The target was a DUF739 family protein from Bacillota.

Target sequence: MTFNYNKLRRKIIEKFSTQLAFSRAMRVSERTLSLKLNGKIYFTQDEIALATELLGIPQEEIQVYFFTSKVQDD

Starting antibody Fv, with the heavy chain (HC) and light chain (LC) each numbered sequentially: VH: EVKLEESGAELVRPGASVTLSCAASGYTFTDFEMHWVKQPPVGGLEWIGTLSPNSGDTAYNQNFKGRATLTADKSSSTAYMELRSLTSEDSAVYYCTRESYDEDSGYTYIIPGYWGQGTSVTVSS VL: DIQMTQSPSSLSASLGGKVTITCQSSQDIKNYLGWYQHKPGKGPRLLIHYASTLQPDIPSRFSGSGSGRDYSFSISNLEPEDTATYYCLQYFGVTDTFGAGTKLELK

Computed backbone of the complex, before any changes:
């Protein structure tokens, strides 16, 4: 299953200005973050928890940011 | 083998600019961030900033914002640092350094782990 | 930016002995702290990352510990090649910060 991260990307830029700044706060390389956002590798549960804390995402909104399906490409 | 080859020594006048280069080989250049670090003749190491060759994004130490510019050329696998408005306090050895990678976890550590030999910059009046 | 306070600034010790160096951060850095050895004429060498994890090929006589804001680095069974300046580095935030360094001399 592939996920659409468009809302997450916008939130990252809103709060951190760059993917690099967010990737550093996430403890991963910018390359690794790009692979996750492009659906090449998954976020771990710990990474989702950290990302929601860093971005100020309410727990009830986690599904919208991390689990929006990319249905048209299936 | 990871290899970072830095440009040669520079002798510059106060107020001028200098551009240092760091040619990378032995790995995929766009997969890892490149950092720059200052070693002054007296005092300790100082982190200058980080560049992602993948995206071109940068982050800078507050002390170098506005004076340092980090760039990269993907086609030559070379990172650059420009320092502007040089003073005698900028006389130092400057290192480029690539972040470390944990092969077992698939994560990059994001901590500098592979270092160039350093470039000496002397700012003389 | 996160401030790092490293102590002591210099240290003298005997061969075969043990030394301990500390770093304190201005905020919780969640163990994102490394330790470097730096010798004149060479680039720094990463010894430890994530507070306590030794890099490959680093002898176990080097060790790190700590959490939160308080971190320690120790060298046991001191050898002549351990003469160097040692730095901590925080890499928790968007920017990195080195400690001021500790110059170790062996008698």
């Amino acid at each position: 299953m592939t996920f659409n991260y468009n809302k997450l990307r916008r939130k990252i830029i809103e709060k951190f200005s760059t993917q690099l700044a967010f990737s550093r706060a996430m403890r991963v390389s910018e390359r690794t973050l790009s692979l996750k956002l492009n659906g090449k590798i998954y976020f771990t549960q710990d990474e989702i928890a950290l990302a929601t804390e860093l971005l100020g995402i309410p727990q009830e909104e986690i599904q919208v940011y991390f689990f929006t399906s990319k249905v048209q490409d299936d | 083998e990871v290899k970072l080859e830095e440009s040669g020594a520079e002798l510059v006048r106060p107020g001028a600019s200098v551009t240092l280069s760091c040619a990378a080989s032995g790995y995929t250049f766009t997969d890892f961030e490149m950092h720059w670090v200052k070693q002054p003749p007296v005092g300790g190491l100082e982190w200058i900033g980080t560049l992602s060759p993948n995206s071109g994004d940068t982050a800078y130490n507050q002390n170098f914002k506005g004076r340092a510019t980090l760039t990269a050329d993907k086609s030559s696998s070379t990172a650059y640092m420009e320092l502007r408005s040089l003073t005698s306090e900028d006389s130092a050895v400057y290192y480029c350094t690539r972040e470390s990678y944990d092969e077992d976890s698939g994560y990059t550590y994001i901590i500098p782990g592979y270092w160039g030999q350093g470039t000496s910059v002397t700012v003389s009046s | 930016d996160i401030q790092m306070t490293q102590s002591p600034s210099s240290l003298s010790a005997s061969l075969g002995g043990k030394v301990t160096i500390t770093c304190q951060s201005s905020q919780d850095i969640k163990n994102y702290l490394g330790w470097y050895q730096h010798k004149p004429g060479k680039g720094p060498r990463l010894l430890i990352h994530y507070a306590s994890t030794l890099q490959p090929d680093i002898p176990s006589r080097f060790s790190g510990s700590g959490s939160g804001r308080d971190y320690s680095f120790s060298i046991s069974n001191l050898e002549p090649e351990d003469t160097a300046t040692y730095y901590c580095l925080q890499y928790f935030g968007v920017t990195d910060t080195f400690g001021a360094g500790t110059k170790l001399e062996l008698k």

All structures and binding outcomes here were predicted by computation, and none has been measured.

Design 1, HC D57T + HC Y107F, had much weaker predicted binding than the starting sequence. In CDR-H2, D57 had rested against target T18 and L20 and hydrogen-bonded to the backbone of Q19 and L20. In CDR-H3, Y107 had touched target V28 and hydrogen-bonded to E47. The swaps removed a carboxylate and a phenolic hydroxyl, but the complex could not be modelled reliably, and their effects could not be separated.

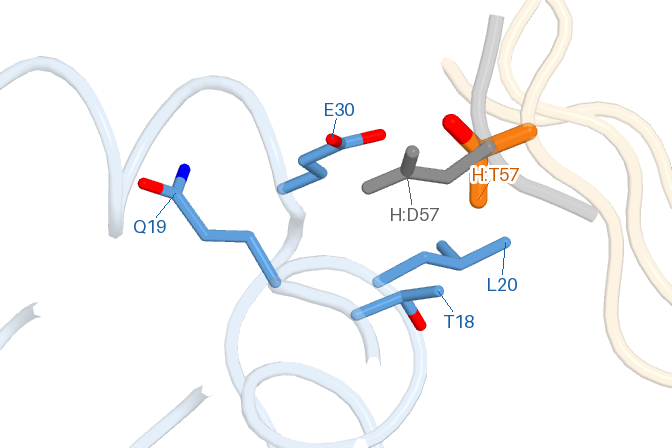
HC D57T beside target T18, Q19, L20 and E30, with the old side chain in gray, the new one in orange and target residues in blue. In every panel, a dashed line is a polar contact in that particular model; the text goes by what most predictions agree on, which may be fewer bonds.

Design 2 tried HC S52D + HC D57E, and predicted binding was again much weaker. S52, in CDR-H2, had hydrogen-bonded to target E30. An aspartate there may have repelled E30, while glutamate at 57 may have been too long for the backbone bonds. No dependable structure emerged to check either idea.

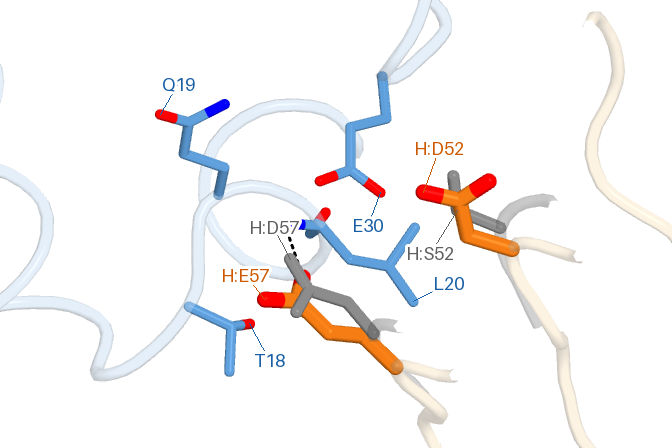
HC S52D + HC D57E with target T18, Q19, L20 and E30.

With HC E33D, design 3 showed stronger predicted binding. E33, in CDR-H1, had touched target L20, S29 and E30 and hydrogen-bonded to the E30 backbone, but its charge lay close to that of E30. The shorter aspartate kept the backbone bond and the S29 contact without that close approach, which probably eased repulsion. HC T50 also gained a hydrogen bond to target R24. This design became the parent sequence.

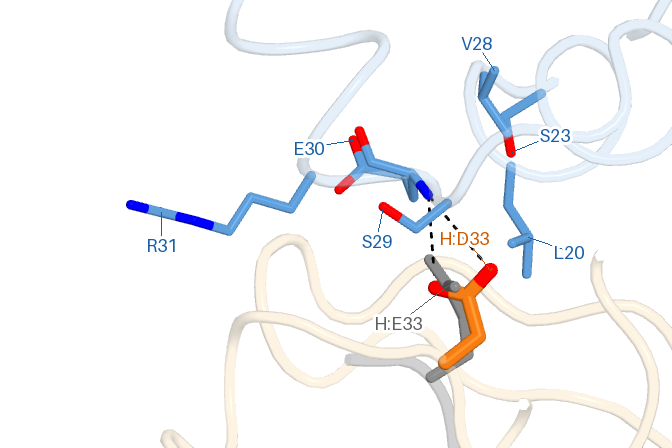
HC E33D with target L20, S23, V28, S29, E30 and R31.

Design 4, HC T58W + LC G93D, bound more weakly than the parent sequence in the prediction. Before and after the swaps, HC 58 (CDR-H2) only grazed target L20, and LC 93 (CDR-L3) only grazed R24. Meanwhile HC D57 lost both bonds to the target backbone, and HC T50 lost contact with L20. The bulky tryptophan may have disturbed its neighbours, though it was not tested alone.

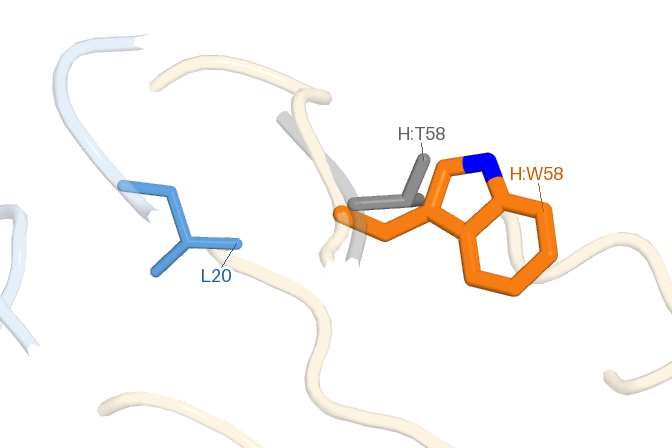
HC T58W with target L20.

Design 5 combined HC L51V + LC Y32E and gave much weaker predicted binding. In CDR-H2, V51 lost the marginal contact that leucine had made with target L20. In CDR-L1, E32 stayed against target R27, as tyrosine had, and added a salt bridge. However, LC F92 lost its backbone hydrogen bond and packing with R27, and HC T50 lost its bond to R24. The new ion pair apparently did not make up for these losses.

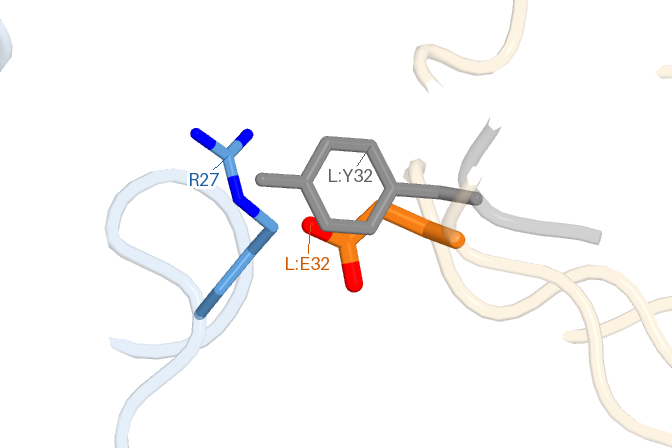
LC Y32E with target R27.

For design 6, HC S55H, predicted binding was much weaker. This CDR-H2 serine had sat against target E30, and histidine kept that contact while adding a hydrogen bond. The contacts did not explain the result, although the ring may have been too large for this part of the loop.

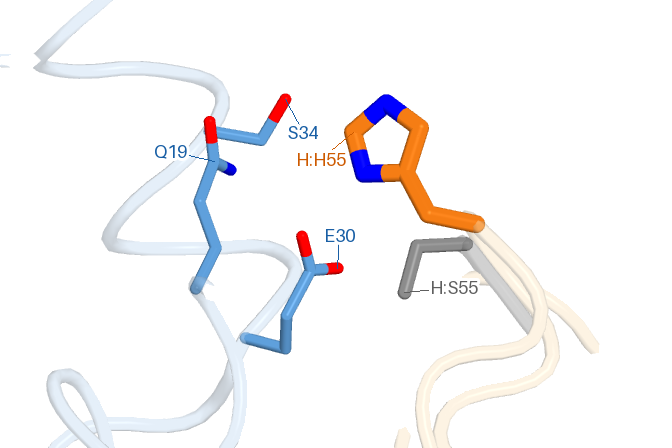
HC S55H with target Q19, E30 and S34.

LC T95P, in design 7, weakened predicted binding. T95 in CDR-L3 had only brushed target R24, and proline made no lasting contact. The larger change was next door, where LC V94 lost its contact with target A21 and its backbone hydrogen bond to R24. Proline restricts the backbone and probably shifted V94 out of place.

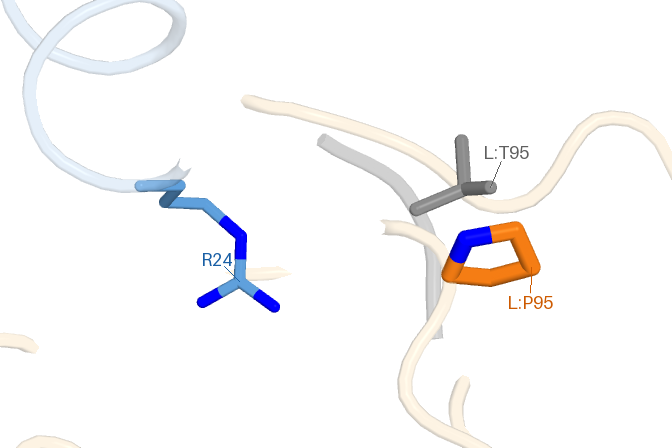
LC T95P with target R24.

Design 8 carried HC D57G + HC E99R, and its predicted binding was much weaker. Glycine gave up the bonds to the target Q19 and L20 backbone and scarcely reached L20. In CDR-H3, E99 had grazed target S29, whereas arginine brought a positive charge close to R24. HC D31 gained a backbone bond to target S29, but LC F92 stopped packing against R27. Both the missing carboxylate and the new repulsion could have contributed.

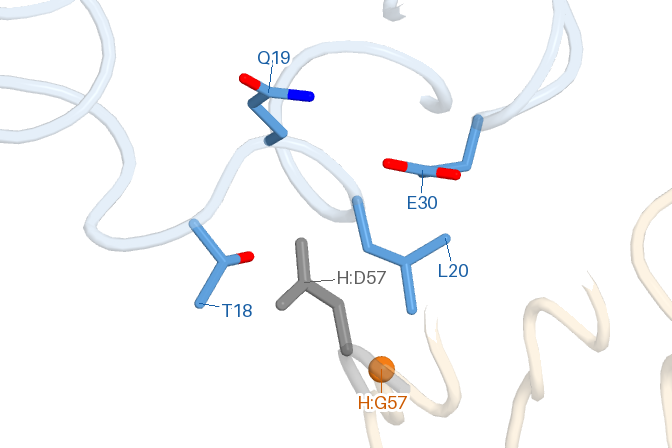
HC D57G with target T18, Q19, L20 and E30.

Design 9, HC D31G + LC F92I, left predicted binding about the same. CDR-H1 lost the salt bridge from D31 to target R31. In CDR-L3, isoleucine lost the packing of F92 against target R27 but kept the backbone hydrogen bond. Neither side chain seemed essential, unless the two effects cancelled. The parent sequence was kept.

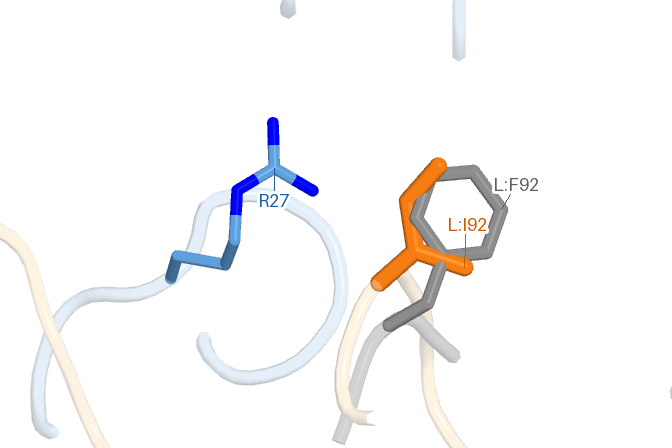
LC F92I with target R27.

Design 10 introduced LC K30R, with no appreciable change in predicted binding. The CDR-L1 lysine had no consistent target contact, while arginine reached target E53 to form a salt bridge. Exposed ion pairs often gain little over contact with water, which may have applied here. The swap was not carried forward.

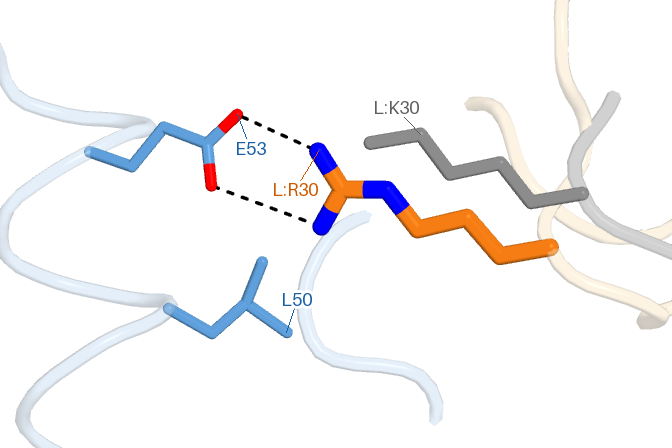
LC K30R with target L50 and E53.

In design 11, HC D57Y + HC E99T made predicted binding much weaker, and the model could not place the antibody with confidence. E99 had contributed little direct contact, whereas a large aromatic ring at 57 could hardly have reproduced the aspartate's bonds to the target backbone. That made D57Y the likelier cause, though the pair could not establish it.

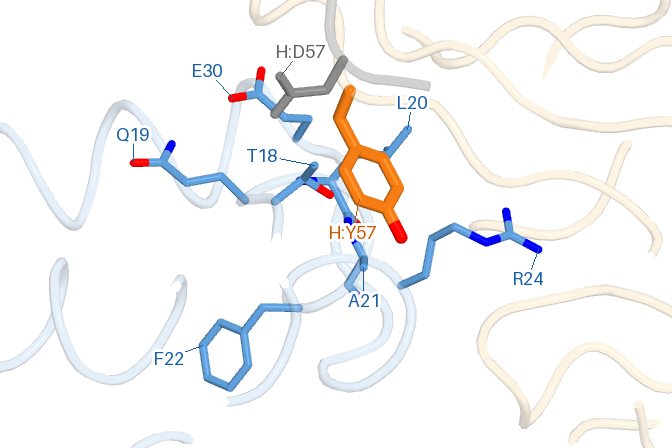
HC D57Y laid onto the pose of the parent sequence, with target T18, Q19, L20, A21, F22, R24 and E30.

Design 12, HC N54Y, had weaker predicted binding. N54 in CDR-H2 had hydrogen-bonded to target E30 and touched R31. Tyrosine lay against target R31 and S34 but lost the E30 bond. New hydrogen bonds from HC S55 to target E30 and from LC Y32 to target R27 did not compensate, suggesting that the small amide suited this position better.

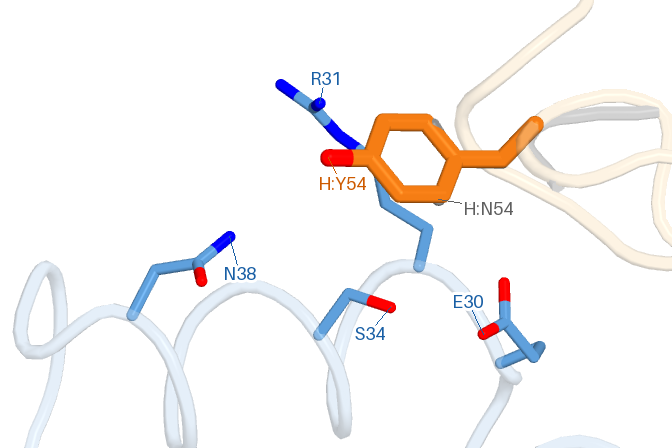
HC N54Y with target E30, R31, S34 and N38.

Design 13 tested HC D57T alone, and predicted binding was much weaker. Threonine still touched target L20 but lost the T18 contact and both backbone hydrogen bonds, and HC T50 also lost contact with L20. Removing the negative charge near target E30 was evidently not enough to offset this. A carboxylate is well suited to accepting bonds from backbone NH groups, and its loss or displacement could account for every earlier result involving a swap at 57.

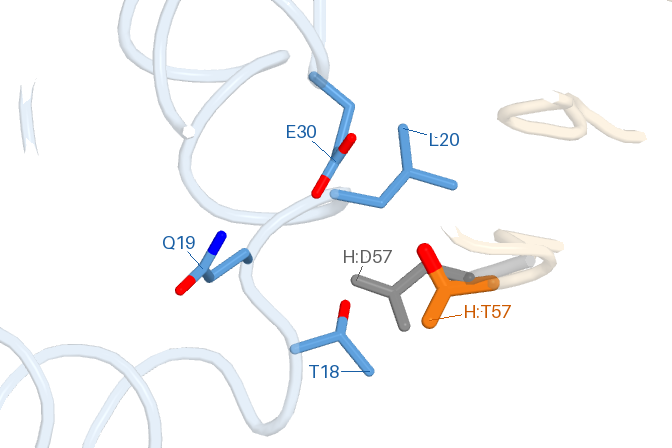
HC D57T with target T18, Q19, L20 and E30.

HC S55H + HC D57I, in design 14, gave much weaker predicted binding and no trustworthy model of the complex. S55H had already been unfavorable alone, and the isoleucine side chain could not form the hydrogen bonds that D57 had made to the target.

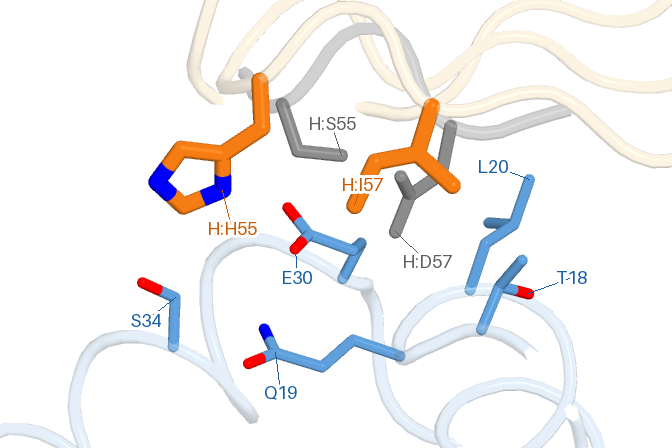
HC S55H + HC D57I with target T18, Q19, L20, E30 and S34.

Design 15 made two CDR-H3 swaps, HC Y109I + HC I110P, and predicted binding was stronger. Neither residue at 109 contacted the target consistently. I110 had touched target R27 and V28, while proline touched only R27, and LC Y91 gained a contact with R27. These small changes did not clearly explain the gain. Proline may have steadied the loop, but neither swap was tested alone. Both entered the parent sequence.

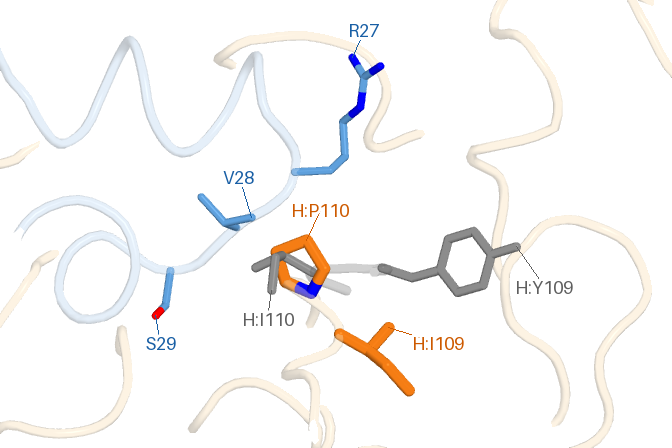
HC Y109I + HC I110P with target R27, V28 and S29.

With HC E99G + LC F92K, design 16 had stronger predicted binding than that parent sequence. Glycine lost the faint contact with target S29, and lysine kept the backbone bond to R27 without the phenylalanine's packing. Elsewhere, HC framework residue W47 gained contact with target R24, and HC Y107 with V28 and T32. HC N54 lost a hydrogen bond to target R31, and LC Y91 lost its R27 contact. The interface appeared to have resettled, perhaps because glycine gave CDR-H3 more room, but neither swap could be credited separately. This became the parent sequence.

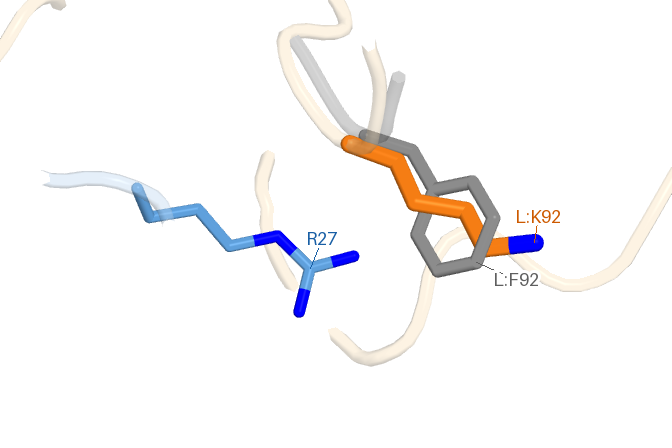
LC F92K with target R27.

Predicted binding for design 17, HC Y107N, was essentially unchanged. Tyrosine had touched target V28, T32, K36, I41 and E47, with hydrogen bonds to K36 and E47, while asparagine touched only T32. The contacts did not explain why so large a loss was tolerated. The parent sequence kept Y107.

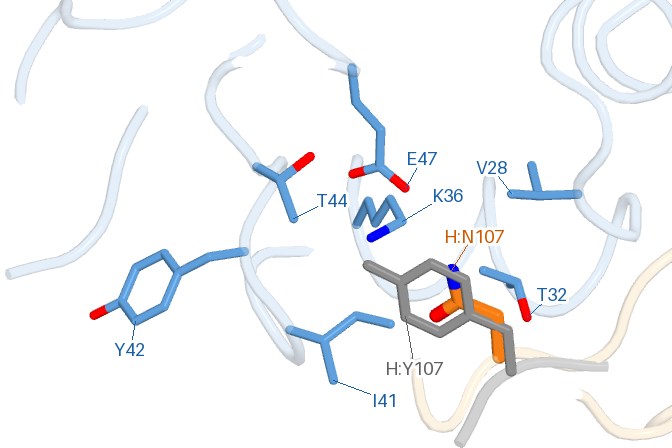
HC Y107N with target V28, T32, K36, I41, Y42, T44 and E47.

Design 18, LC Y32H, was about level with the parent sequence in predicted binding. Histidine lay against target R27, as tyrosine had, and added a hydrogen bond to it. Either ring seemed adequate beside this arginine, and the swap was not kept.

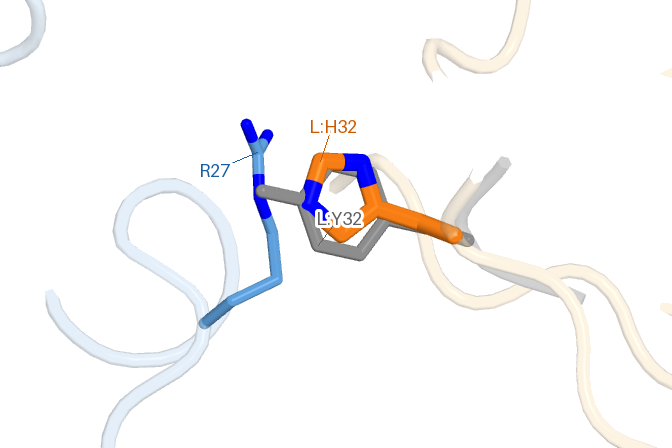
LC Y32H with target R27.

The best overall was design 16, carrying HC E33D + HC E99G + HC Y109I + HC I110P + LC F92K. Its interface was modelled with confidence, and its predicted binding was much stronger than that of the starting sequence.

Final sequence: VH: EVKLEESGAELVRPGASVTLSCAASGYTFTDFDMHWVKQPPVGGLEWIGTLSPNSGDTAYNQNFKGRATLTADKSSSTAYMELRSLTSEDSAVYYCTRGSYDEDSGYTIPIPGYWGQGTSVTVSS VL: DIQMTQSPSSLSASLGGKVTITCQSSQDIKNYLGWYQHKPGKGPRLLIHYASTLQPDIPSRFSGSGSGRDYSFSISNLEPEDTATYYCLQYKGVTDTFGAGTKLELK

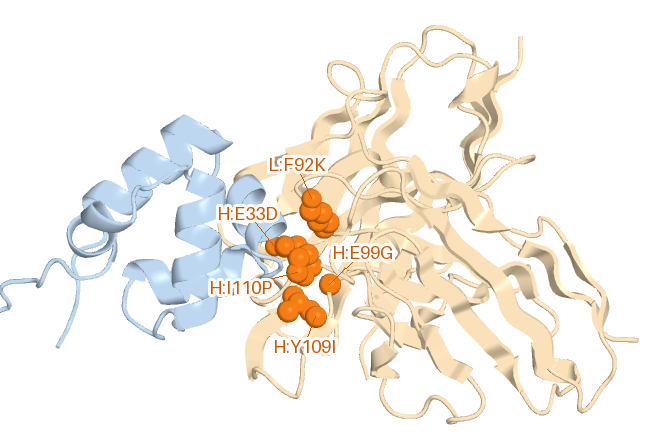
The whole final complex, with the target in pale blue, the binder in pale orange and side chains that differ from the start as orange spheres.

The predictions favored a binder that engaged the target from T18 to T32 with short, well-placed polar groups. The clearest preference was for aspartate at HC 57, bonded to the backbone of target Q19 and L20. Around target E30, they favored the shorter acid at HC 33 and the small polar HC S52, N54 and S55. Target R24 was held by HC W47 and T50, a salt bridge from LC D96 and the backbone of LC V94. Target R27 met a ring at LC 32, HC P110 and the backbone of LC 92, whose side chain could vary. HC T108 hydrogen-bonded to target S29 and T32 but was never swapped. HC I109 with P110, and HC G99 with LC K92, were favored as pairs.

The predictions argued against replacing HC D57, putting rings at HC 54 or 55, or placing proline at LC 95. Added charges facing like charges on target E30 or R24 also looked unfavorable, though they were only tried alongside swaps at HC 57. Extra contacts alone were a poor guide, since new salt bridges to target R27 and E53 came with no predicted gain, while most contacts of HC Y107 could be lost at little predicted cost.